The target is a bacterial nucleotidyltransferase domain-containing protein.

Target sequence: MKSSAELDMVAGLADFLRSDENVIFAILFGSTAKGLSRKGSDLDVAISFREPPEGLEILAYIRSLSERAGRDVHLTILNSASALLRHQVMKYGRPITIKDRREYIGFREKTITDYQEYKYISGMNVYD

Starting nanobody sequence: EVQLVESGGGLVQAGGSLRLSCVASGIIDSLIFMAWYRQPPGNERDWVATIVDDFPSYADSVKGRFTVSRDNAKNTLYLQMNSLEPEDTATYYCWDYDRKIWGQGTLVTVSS

A model of the two together, with the target as the first chain:
């Protein structure tokens, strides 16, 4: 997030997500969250919903996000994301809206537990 | 008519520590979505840290050394900087995402 225009875009996106009653929390991740994004690159947004969108609702929601951001958005629906993806989002992402602290803390705790189980089943080091 | 004022910068030897403050003036409800940026001499502003409510995130270059925190009762955002290195030399700015305003900046110089 290096330019004034990019900072304004993130602020506007956070305002939109805060106003949406269906959004519990949202996290920017990928190269944009690490400060490595180039102008014109896609924006990676992970969202936890009260009632996750399905089918064509997903495409409509992506369109809404992309219009607000002024660039293409890749949406990750955290409600059904894999343990590995949730771990990556939590480890490398930066939250931009948190509307329910208890739900967010619960999600973090469950992600830690699920990722430890994923590592154990896959043969990775459980203690790292 | 809210202004952000950073303070706490100065000259420090490598390995040292500094605590920066960003105080919001005027009547505000809270400092929910805030960030720290820094601008090294002759370079662009780089992201340092963000905080949403009580949940921080950090750039890789400062993770483990810097800590962001907030005191809503004092309308103040803090940046605790430990194990400072010469490459941390920069003007440090706070940014308020909700109000879309920058502070004036505070200079940190880390000598070897």
């Amino acid at each position: 997030m290096k330019s004034s225009a990019e900072l304004d875009m993130v602020a506007g996106l956070a305002d939109f997500l805060r106003s949406d009653e269906n959004v519990i929390f949202a996290i920017l991740f990928g190269s944009t969250a690490k400060g490595l994004s180039r102008k014109g690159s896609d924006l990676d947004v992970a969202i936890s919903f009260r009632e996750p969108p399905e089918g064509l609702e997903i495409l409509a929601y992506i369109r809404s996000l992309s219009e607000r951001a002024g660039r293409d958005v890749h949406l990750t629906i955290l409600n059904s994301a894999s343990a590995l993806l949730r771990h990556q989002v939590m480890k490398y992402g930066r939250p931009i809206t948190i509307k329910d602290r208890r739900e967010y803390i619960g999600f973090r705790e469950k992600t830690i537990t699920d990722y430890q189980e994923y590592k154990y089943i896959s043969g990775m080091n459980v203690y790292d | 008519e809210v202004q952000l004022v950073e303070s706490g910068g100065g000259l420090v030897q490598a390995g040292g520590s500094l605590r920066l403050s960003c105080v919001a003036s005027g009547i505000i409800d809270s400092l929910i979505f805030m960030a720290w940026y820094r601008q090294p001499p002759g370079n662009e502003r780089d992201w340092v840290a963000t905080i949403v409510d009580d949940f921080p995130s950090y750039a890789d270059s400062v993770k483990g050394r810097f800590t962001v925190s907030r005191d809503n009762a004092k309308n103040t955002l803090y940046l605790q900087m430990n194990s400072l290195e010469p490459e941390d030399t920069a003007t440090y700015y706070c940014w308020d995402y909700d109000r879309k305003i920058w502070g004036q900046g505070t200079l940190v110089t880390v000598s070897s």

All structures and effects on binding described here are computed rather than measured, and may be mistaken.

## Mutant 1: positions 32, 33 and 100

The binder, numbered sequentially along its chain, receives three edits: isoleucine 32 to aspartate, phenylalanine 33 to alanine and lysine 100 to glutamate. In CDR1, Ile32 has no persistent partner and Phe33 rests on target Ala14 and Ile96; in CDR3, Lys100 lies against target Ala11. The combination is computed to be strongly unfavorable. No reliable binding mode emerges, and the loss of the ring cannot be separated from the added negative charges.

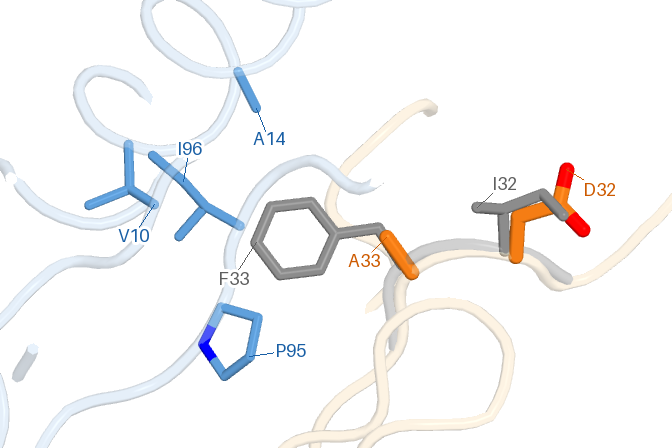
Phenylalanine 33 to alanine and isoleucine 32 to aspartate are overlaid on the earlier pose, with old side chains gray, new ones orange and target Val10, Ala14, Pro95 and Ile96 blue. The close-ups each come from a single predicted structure, whose polar contacts are dashed; only those that persist from model to model count as bonds in the text.

## Mutant 2: position 55

The edit is phenylalanine 55 to tyrosine, in CDR2, where the original ring sits among target Ile98, Arg101, Tyr104 and Ile105. In silico, the mutant greatly underperforms the starting design. Its placement is uncertain, but this largely hydrophobic site may have no room or partner for a hydroxyl.

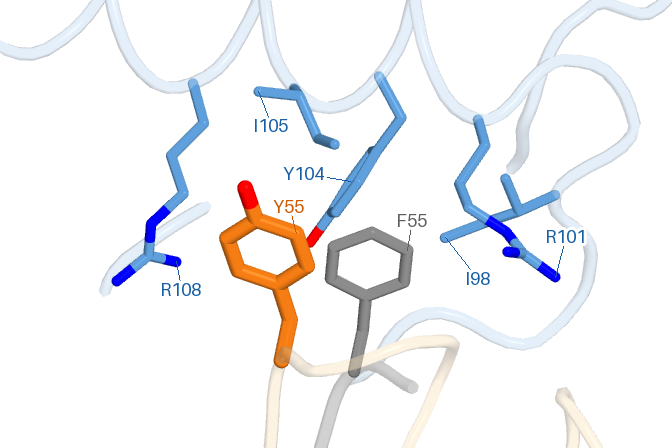
Phenylalanine 55 to tyrosine is shown with target Ile98, Arg101, Tyr104, Ile105 and Arg108.

## Mutant 3: position 55

Changing phenylalanine 55 to leucine offers the same target residues an aliphatic side chain. This edit is computed to be highly unfavorable, and no dependable complex results. Hydrophobicity alone seems insufficient, perhaps because leucine lacks the broad, flat face of the ring.

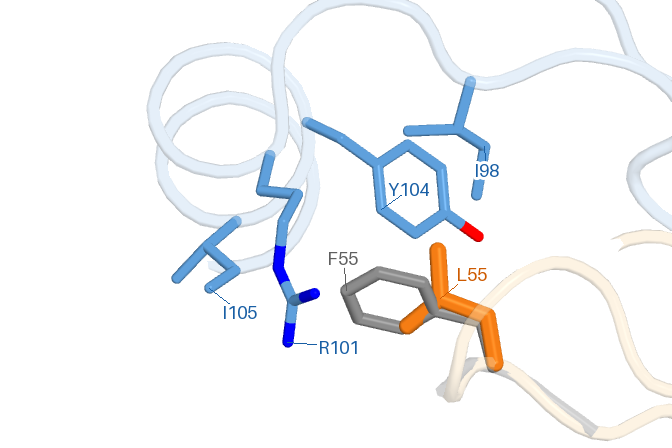
Phenylalanine 55 to leucine is overlaid on the earlier pose beside target Ile98, Arg101, Tyr104 and Ile105.

## Mutant 4: position 100

Lysine 100 to arginine alters the CDR3 residue lying against target Ala11. The mutant outperforms the starting design in silico and becomes the best design so far. Arg100 keeps that contact and adds a salt bridge to target Asp15, one helical turn away. Its longer side chain and broad guanidinium group probably reach the carboxylate more readily than lysine does.

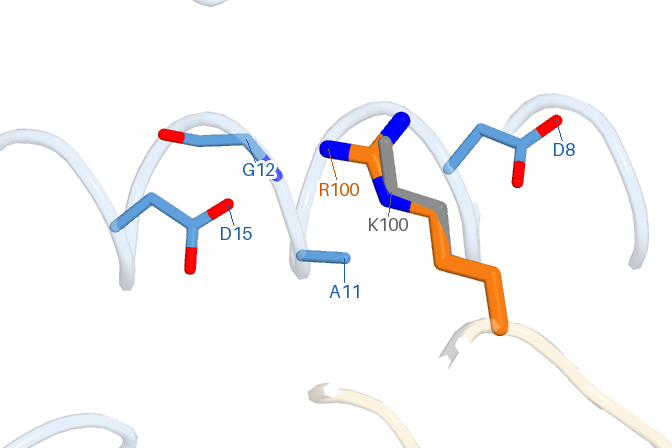
Lysine 100 to arginine is shown with target Asp8, Ala11, Gly12 and Asp15.

## Mutant 5: position 55

With Arg100 in the binder, phenylalanine 55 to tyrosine again modifies the ring contacting target Ile98, Arg101, Tyr104 and Ile105. It underperforms the best design so far by a wide margin in silico. Tyr55 touches the same residues, so the contacts do not explain the loss; the cost of burying a hydroxyl is one possibility.

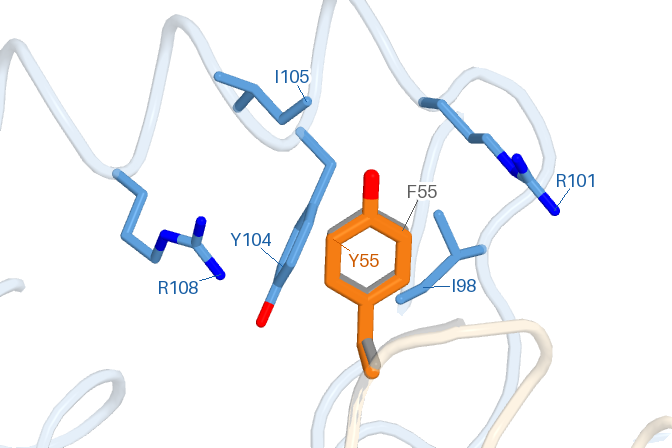
Target Ile98, Arg101, Tyr104, Ile105 and Arg108 are drawn around the edit of phenylalanine 55 to tyrosine.

## Mutant 6: position 33

Phenylalanine 33 to threonine replaces a CDR1 ring that now touches target Val10 as well as Ala14 and Ile96. The change is computed to be very unfavorable, and the binder cannot be placed with confidence. A short, polar side chain presumably fails to span this nonpolar patch between the target's helix and strand.

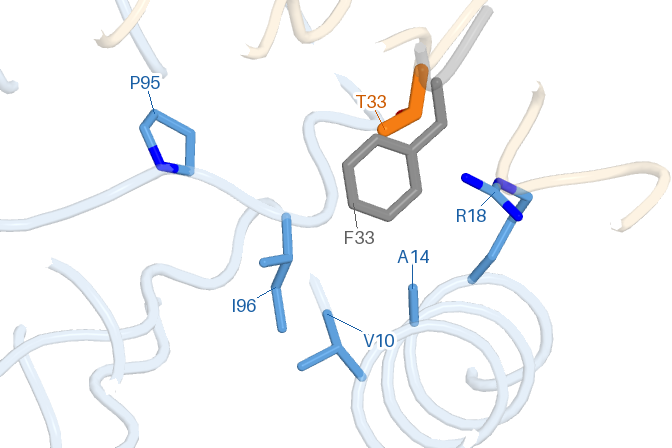
Phenylalanine 33 to threonine is shown with target Val10, Ala14, Arg18, Pro95 and Ile96.

## Mutant 7: position 52

Valine 52 to isoleucine enlarges a CDR2 residue lying along target Pro95, Ile96, Thr97 and Ile98. The mutant underperforms in silico. Ile52 retains these strand contacts, but binder Phe33 loses target Val10, suggesting that the extra carbon disturbs the neighboring fit.

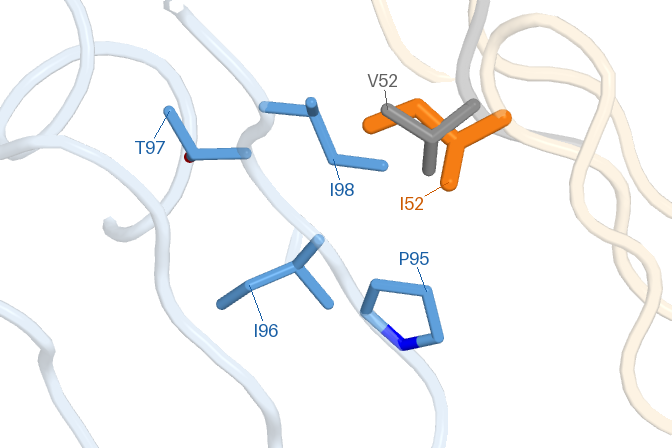
Valine 52 to isoleucine is shown against target Pro95 to Ile98.

## Mutant 8: position 54

In aspartate 54 to proline, the CDR2 residue being replaced lies against target Arg101 and forms a salt bridge with it. The edit is computed to be strongly unfavorable, leaving no well-defined complex. Proline removes the charge and restricts the loop's backbone, and either could be responsible.

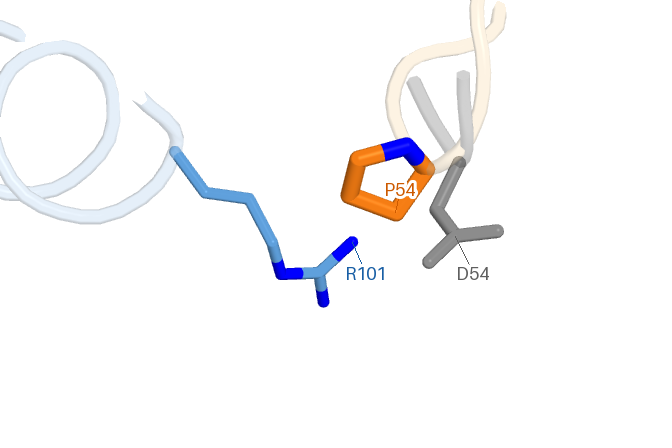
Aspartate 54 to proline is overlaid on the earlier pose next to target Arg101.

## Mutant 9: positions 33, 97 and 100

This mutant combines phenylalanine 33 to alanine, tyrosine 97 to aspartate and arginine 100 to leucine. Phe33 covers target Val10, Ala14 and Ile96; Tyr97, in CDR3, covers target Leu7, Val10 and Ala11; and Arg100 engages target Ala11 and Asp15. In silico the mutant underperforms severely, with no credible binding mode. Losing two rings and a salt bridge probably strips much of the surface facing the helix, although no single edit can be blamed.

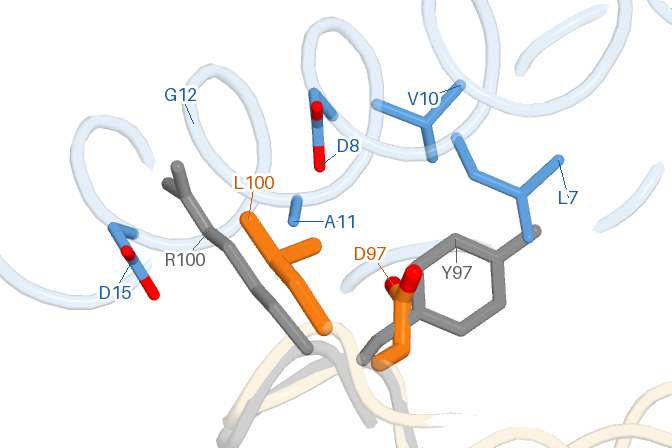
Arginine 100 to leucine and tyrosine 97 to aspartate are overlaid on the earlier pose near target Leu7, Val10, Ala11 and Asp15.

## Mutant 10: position 32

Isoleucine 32 to tyrosine changes a CDR1 residue that makes no consistent contact with the target. The edit is computed to be favorable and joins Arg100 in the best design so far. Tyr32 leans on target Arg18 and hydrogen-bonds to the backbone of target Ile98. A long aromatic side chain with a polar tip appears to bring an idle position into the interface.

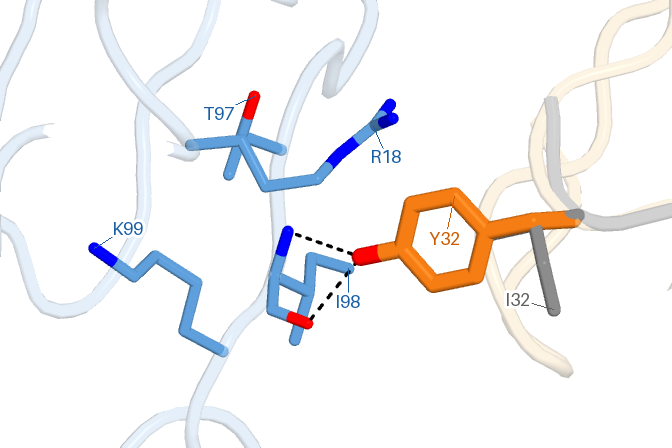
Isoleucine 32 to tyrosine is shown with target Arg18, Thr97, Ile98 and Lys99.

## Mutant 11: position 52

Valine 52 to isoleucine recurs in the binder carrying Tyr32, where the valine still lies along target Pro95 to Ile98. The result underperforms the best design so far in silico. Once more the strand contacts survive while binder Phe33 loses target Val10, which supports the inference that valine already fills the available space.

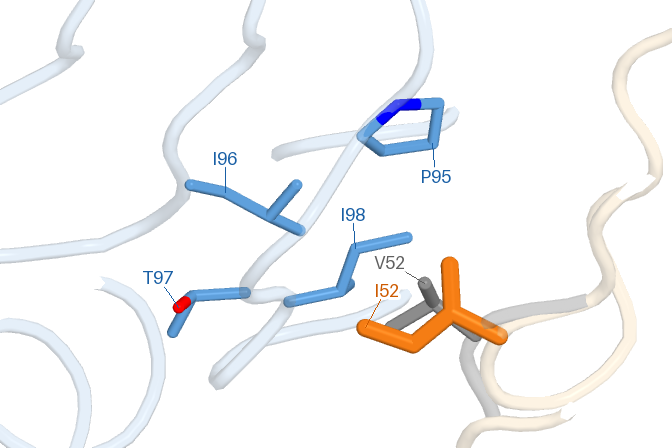
Target Pro95, Ile96, Thr97 and Ile98 are drawn beside the edit of valine 52 to isoleucine.

## Mutant 12: position 53

Aspartate 53 to glutamate lengthens a CDR2 side chain that both rests on target Arg101 and pairs with its charge. The change is computed to be roughly neutral and is not carried forward. Glu53 keeps the salt bridge but gives up the packing, so the exact length of the acid seems to matter little.

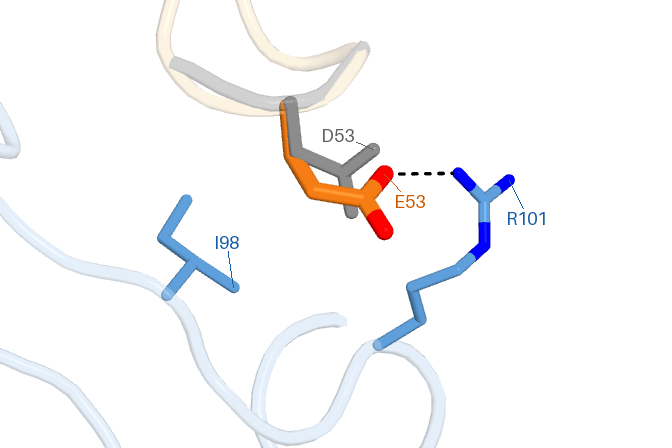
Aspartate 53 to glutamate is shown with target Ile98 and Arg101.

## Mutant 13: positions 33, 50 and 57

The edits are phenylalanine 33 to tryptophan, threonine 50 to arginine and serine 57 to glycine. Phe33 sits on target Val10, Ala14 and Ile96, while in CDR2 Thr50 grazes target Pro95 and Ser57 meets target Arg94. Together they are computed to be highly unfavorable, and the binder's position is unresolved. Crowding by tryptophan, repulsion from target Arg94 and a more flexible backbone are all plausible causes, none isolated here.

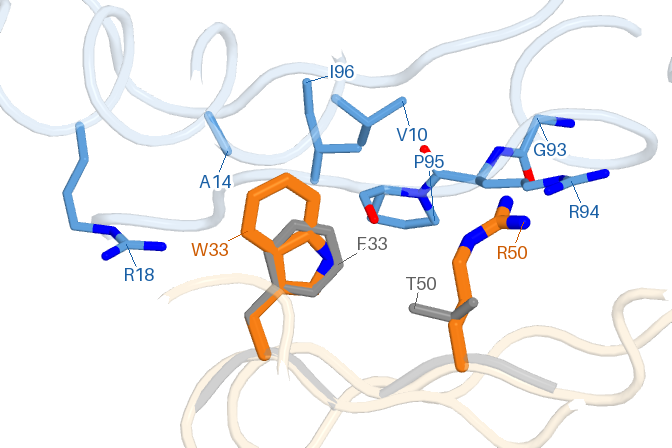
Phenylalanine 33 to tryptophan and threonine 50 to arginine are overlaid on the earlier pose near target Val10, Ala14, Arg94, Pro95 and Ile96.

## Mutant 14: position 57

Serine 57 to glutamine extends the CDR2 residue touching target Arg94. In silico the mutant performs about as well as the best design so far, which keeps its serine. Gln57 preserves the contact and hydrogen-bonds to the backbone of target Gly93, but a bond from binder Lys63 to the backbone of target Lys91 disappears. The gain and loss may cancel.

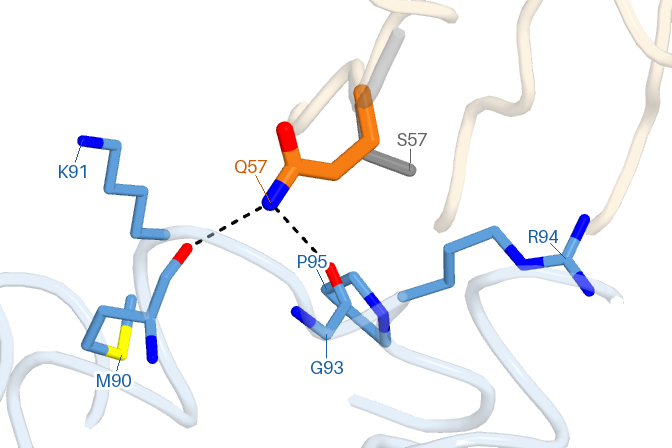
Serine 57 to glutamine is shown with target Lys91, Gly93, Arg94 and Pro95.

## Mutant 15: position 33

Phenylalanine 33 to methionine puts a flexible chain in place of the ring on target Val10, Ala14 and Ile96. This is computed to be unfavorable. Of those residues Met33 reaches only Ile96, suggesting that a ring is better shaped to touch helix and strand together.

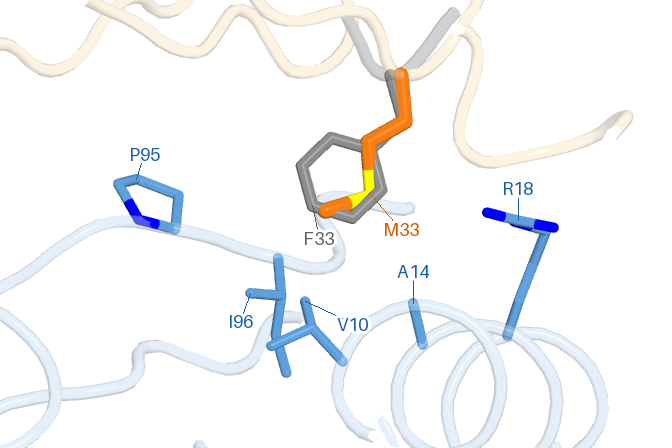
Phenylalanine 33 to methionine is shown with target Val10, Ala14, Arg18, Pro95 and Ile96.

## Mutant 16: position 98

Aspartate 98 to tyrosine replaces a CDR3 acid that forms a salt bridge with target Arg18 but lies near the like charge of target Asp15. The mutant underperforms in silico. Tyr98 settles against target Ala14 and Arg18, while binder Tyr32 loses its contact with that arginine and binder Lys63 its bond to target Lys91. These losses, with that of the salt bridge, probably outweigh any relief from repulsion.

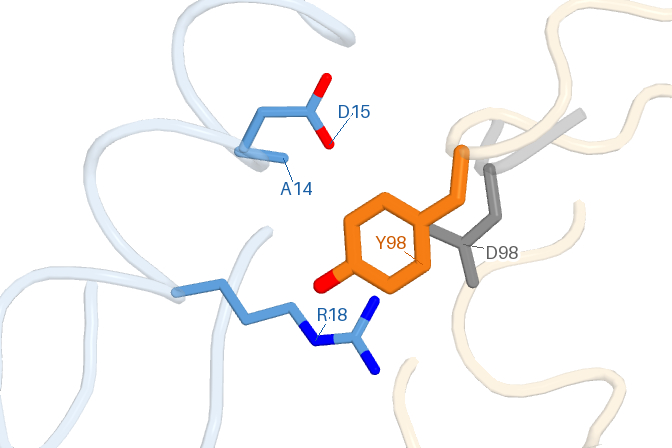
Aspartate 98 to tyrosine is shown with target Ala14, Asp15 and Arg18.

## Mutant 17: position 100

Arginine 100 to leucine, now made alone, changes the residue that touches target Ala11 and pairs with target Asp15. It is computed to be strongly unfavorable, and no trustworthy pose is obtained. Leucine cannot form the salt bridge, so together with the comparison to lysine this points to a need for both charge and reach.

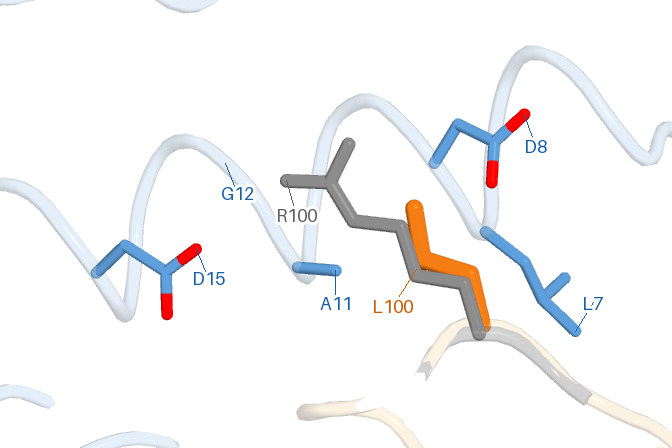
Arginine 100 to leucine is overlaid on the earlier pose beside target Asp8, Ala11, Gly12 and Asp15.

## Mutant 18: positions 33, 50 and 53

This mutant combines phenylalanine 33 to tyrosine, threonine 50 to glutamine and aspartate 53 to leucine. Phe33 covers target Val10, Ala14 and Ile96, Thr50 only brushes target Pro95, and Asp53 lies against target Arg101 in a salt bridge. The mutant outperforms the best design so far in silico, and all three edits are kept.

Tyr33 retains the ring's contacts. Gln50 lies against target Arg94 and hydrogen-bonds to the backbone of target Pro95, while Leu53 gives up the salt bridge and contacts target Ile98 and Arg101. Elsewhere, binder Val52 loses target Pro95, binder Lys63 loses its bond to target Lys91, and binder Asp54 keeps only its salt bridge to target Arg101. The new backbone bond and nonpolar contact may more than compensate, but the contribution of each edit is unknown.

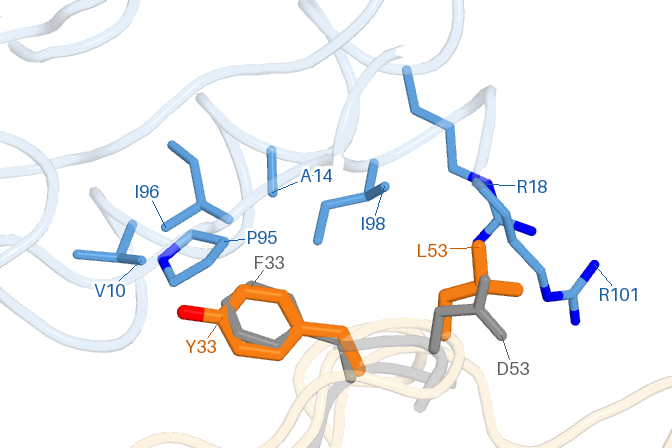
Phenylalanine 33 to tyrosine and aspartate 53 to leucine are shown with target Val10, Ala14, Ile96, Ile98 and Arg101.

## What the predictions favor

Mutant 18 is the best design overall and greatly outperforms the starting nanobody in silico. It differs from the start by carrying Tyr32, Tyr33, Gln50, Leu53 and Arg100.

Final sequence: EVQLVESGGGLVQAGGSLRLSCVASGIIDSLYYMAWYRQPPGNERDWVAQIVLDFPSYADSVKGRFTVSRDNAKNTLYLQMNSLEPEDTATYYCWDYDRRIWGQGTLVTVSS

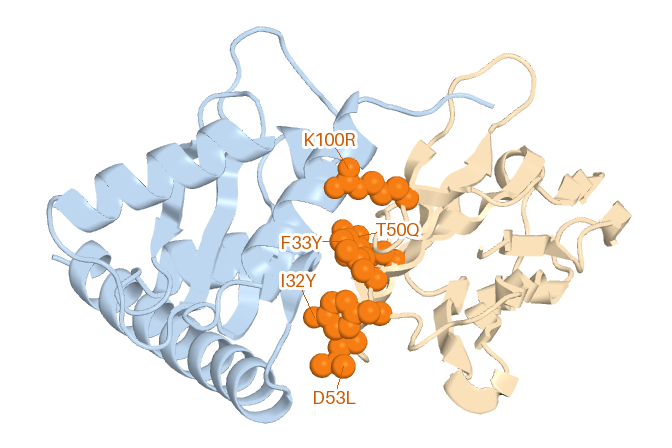
The final complex is shown with the target pale blue, the binder pale orange and the side chains that differ from the start as orange spheres.

The predictions favor a binder with closely fitted aromatic rings at two sites. Position 55 prefers phenylalanine against target Ile98, Arg101, Tyr104 and Ile105, whereas position 33 accepts phenylalanine or, at least with its accompanying edits, tyrosine across target Val10, Ala14 and Ile96. A compact valine at 52 suits the target strand. Binder Tyr37, Trp95 and Trp102 cover target Leu7, binder Tyr97 meets target Val10 and Ala11, and binder Trp47 meets target Arg94, although none of these is tested alone.

Around this core, the favored design pairs its charges with the target's: arginine at 100 for target Asp15, aspartate at 98 for target Arg18 and aspartate at 54 for target Arg101. It also hydrogen-bonds to exposed target backbone through tyrosine at 32 and, as part of a combined change, glutamine at 50. Positions 53 and 57 appear more tolerant.

The predictions disfavor tyrosine or leucine at 55, small or flexible replacements for the ring at 33, extra bulk at 52, proline at 54, and trading the charges at 98 and 100 for tyrosine and leucine. Added contacts seem to help most where the aromatic core and these three charge pairs remain intact.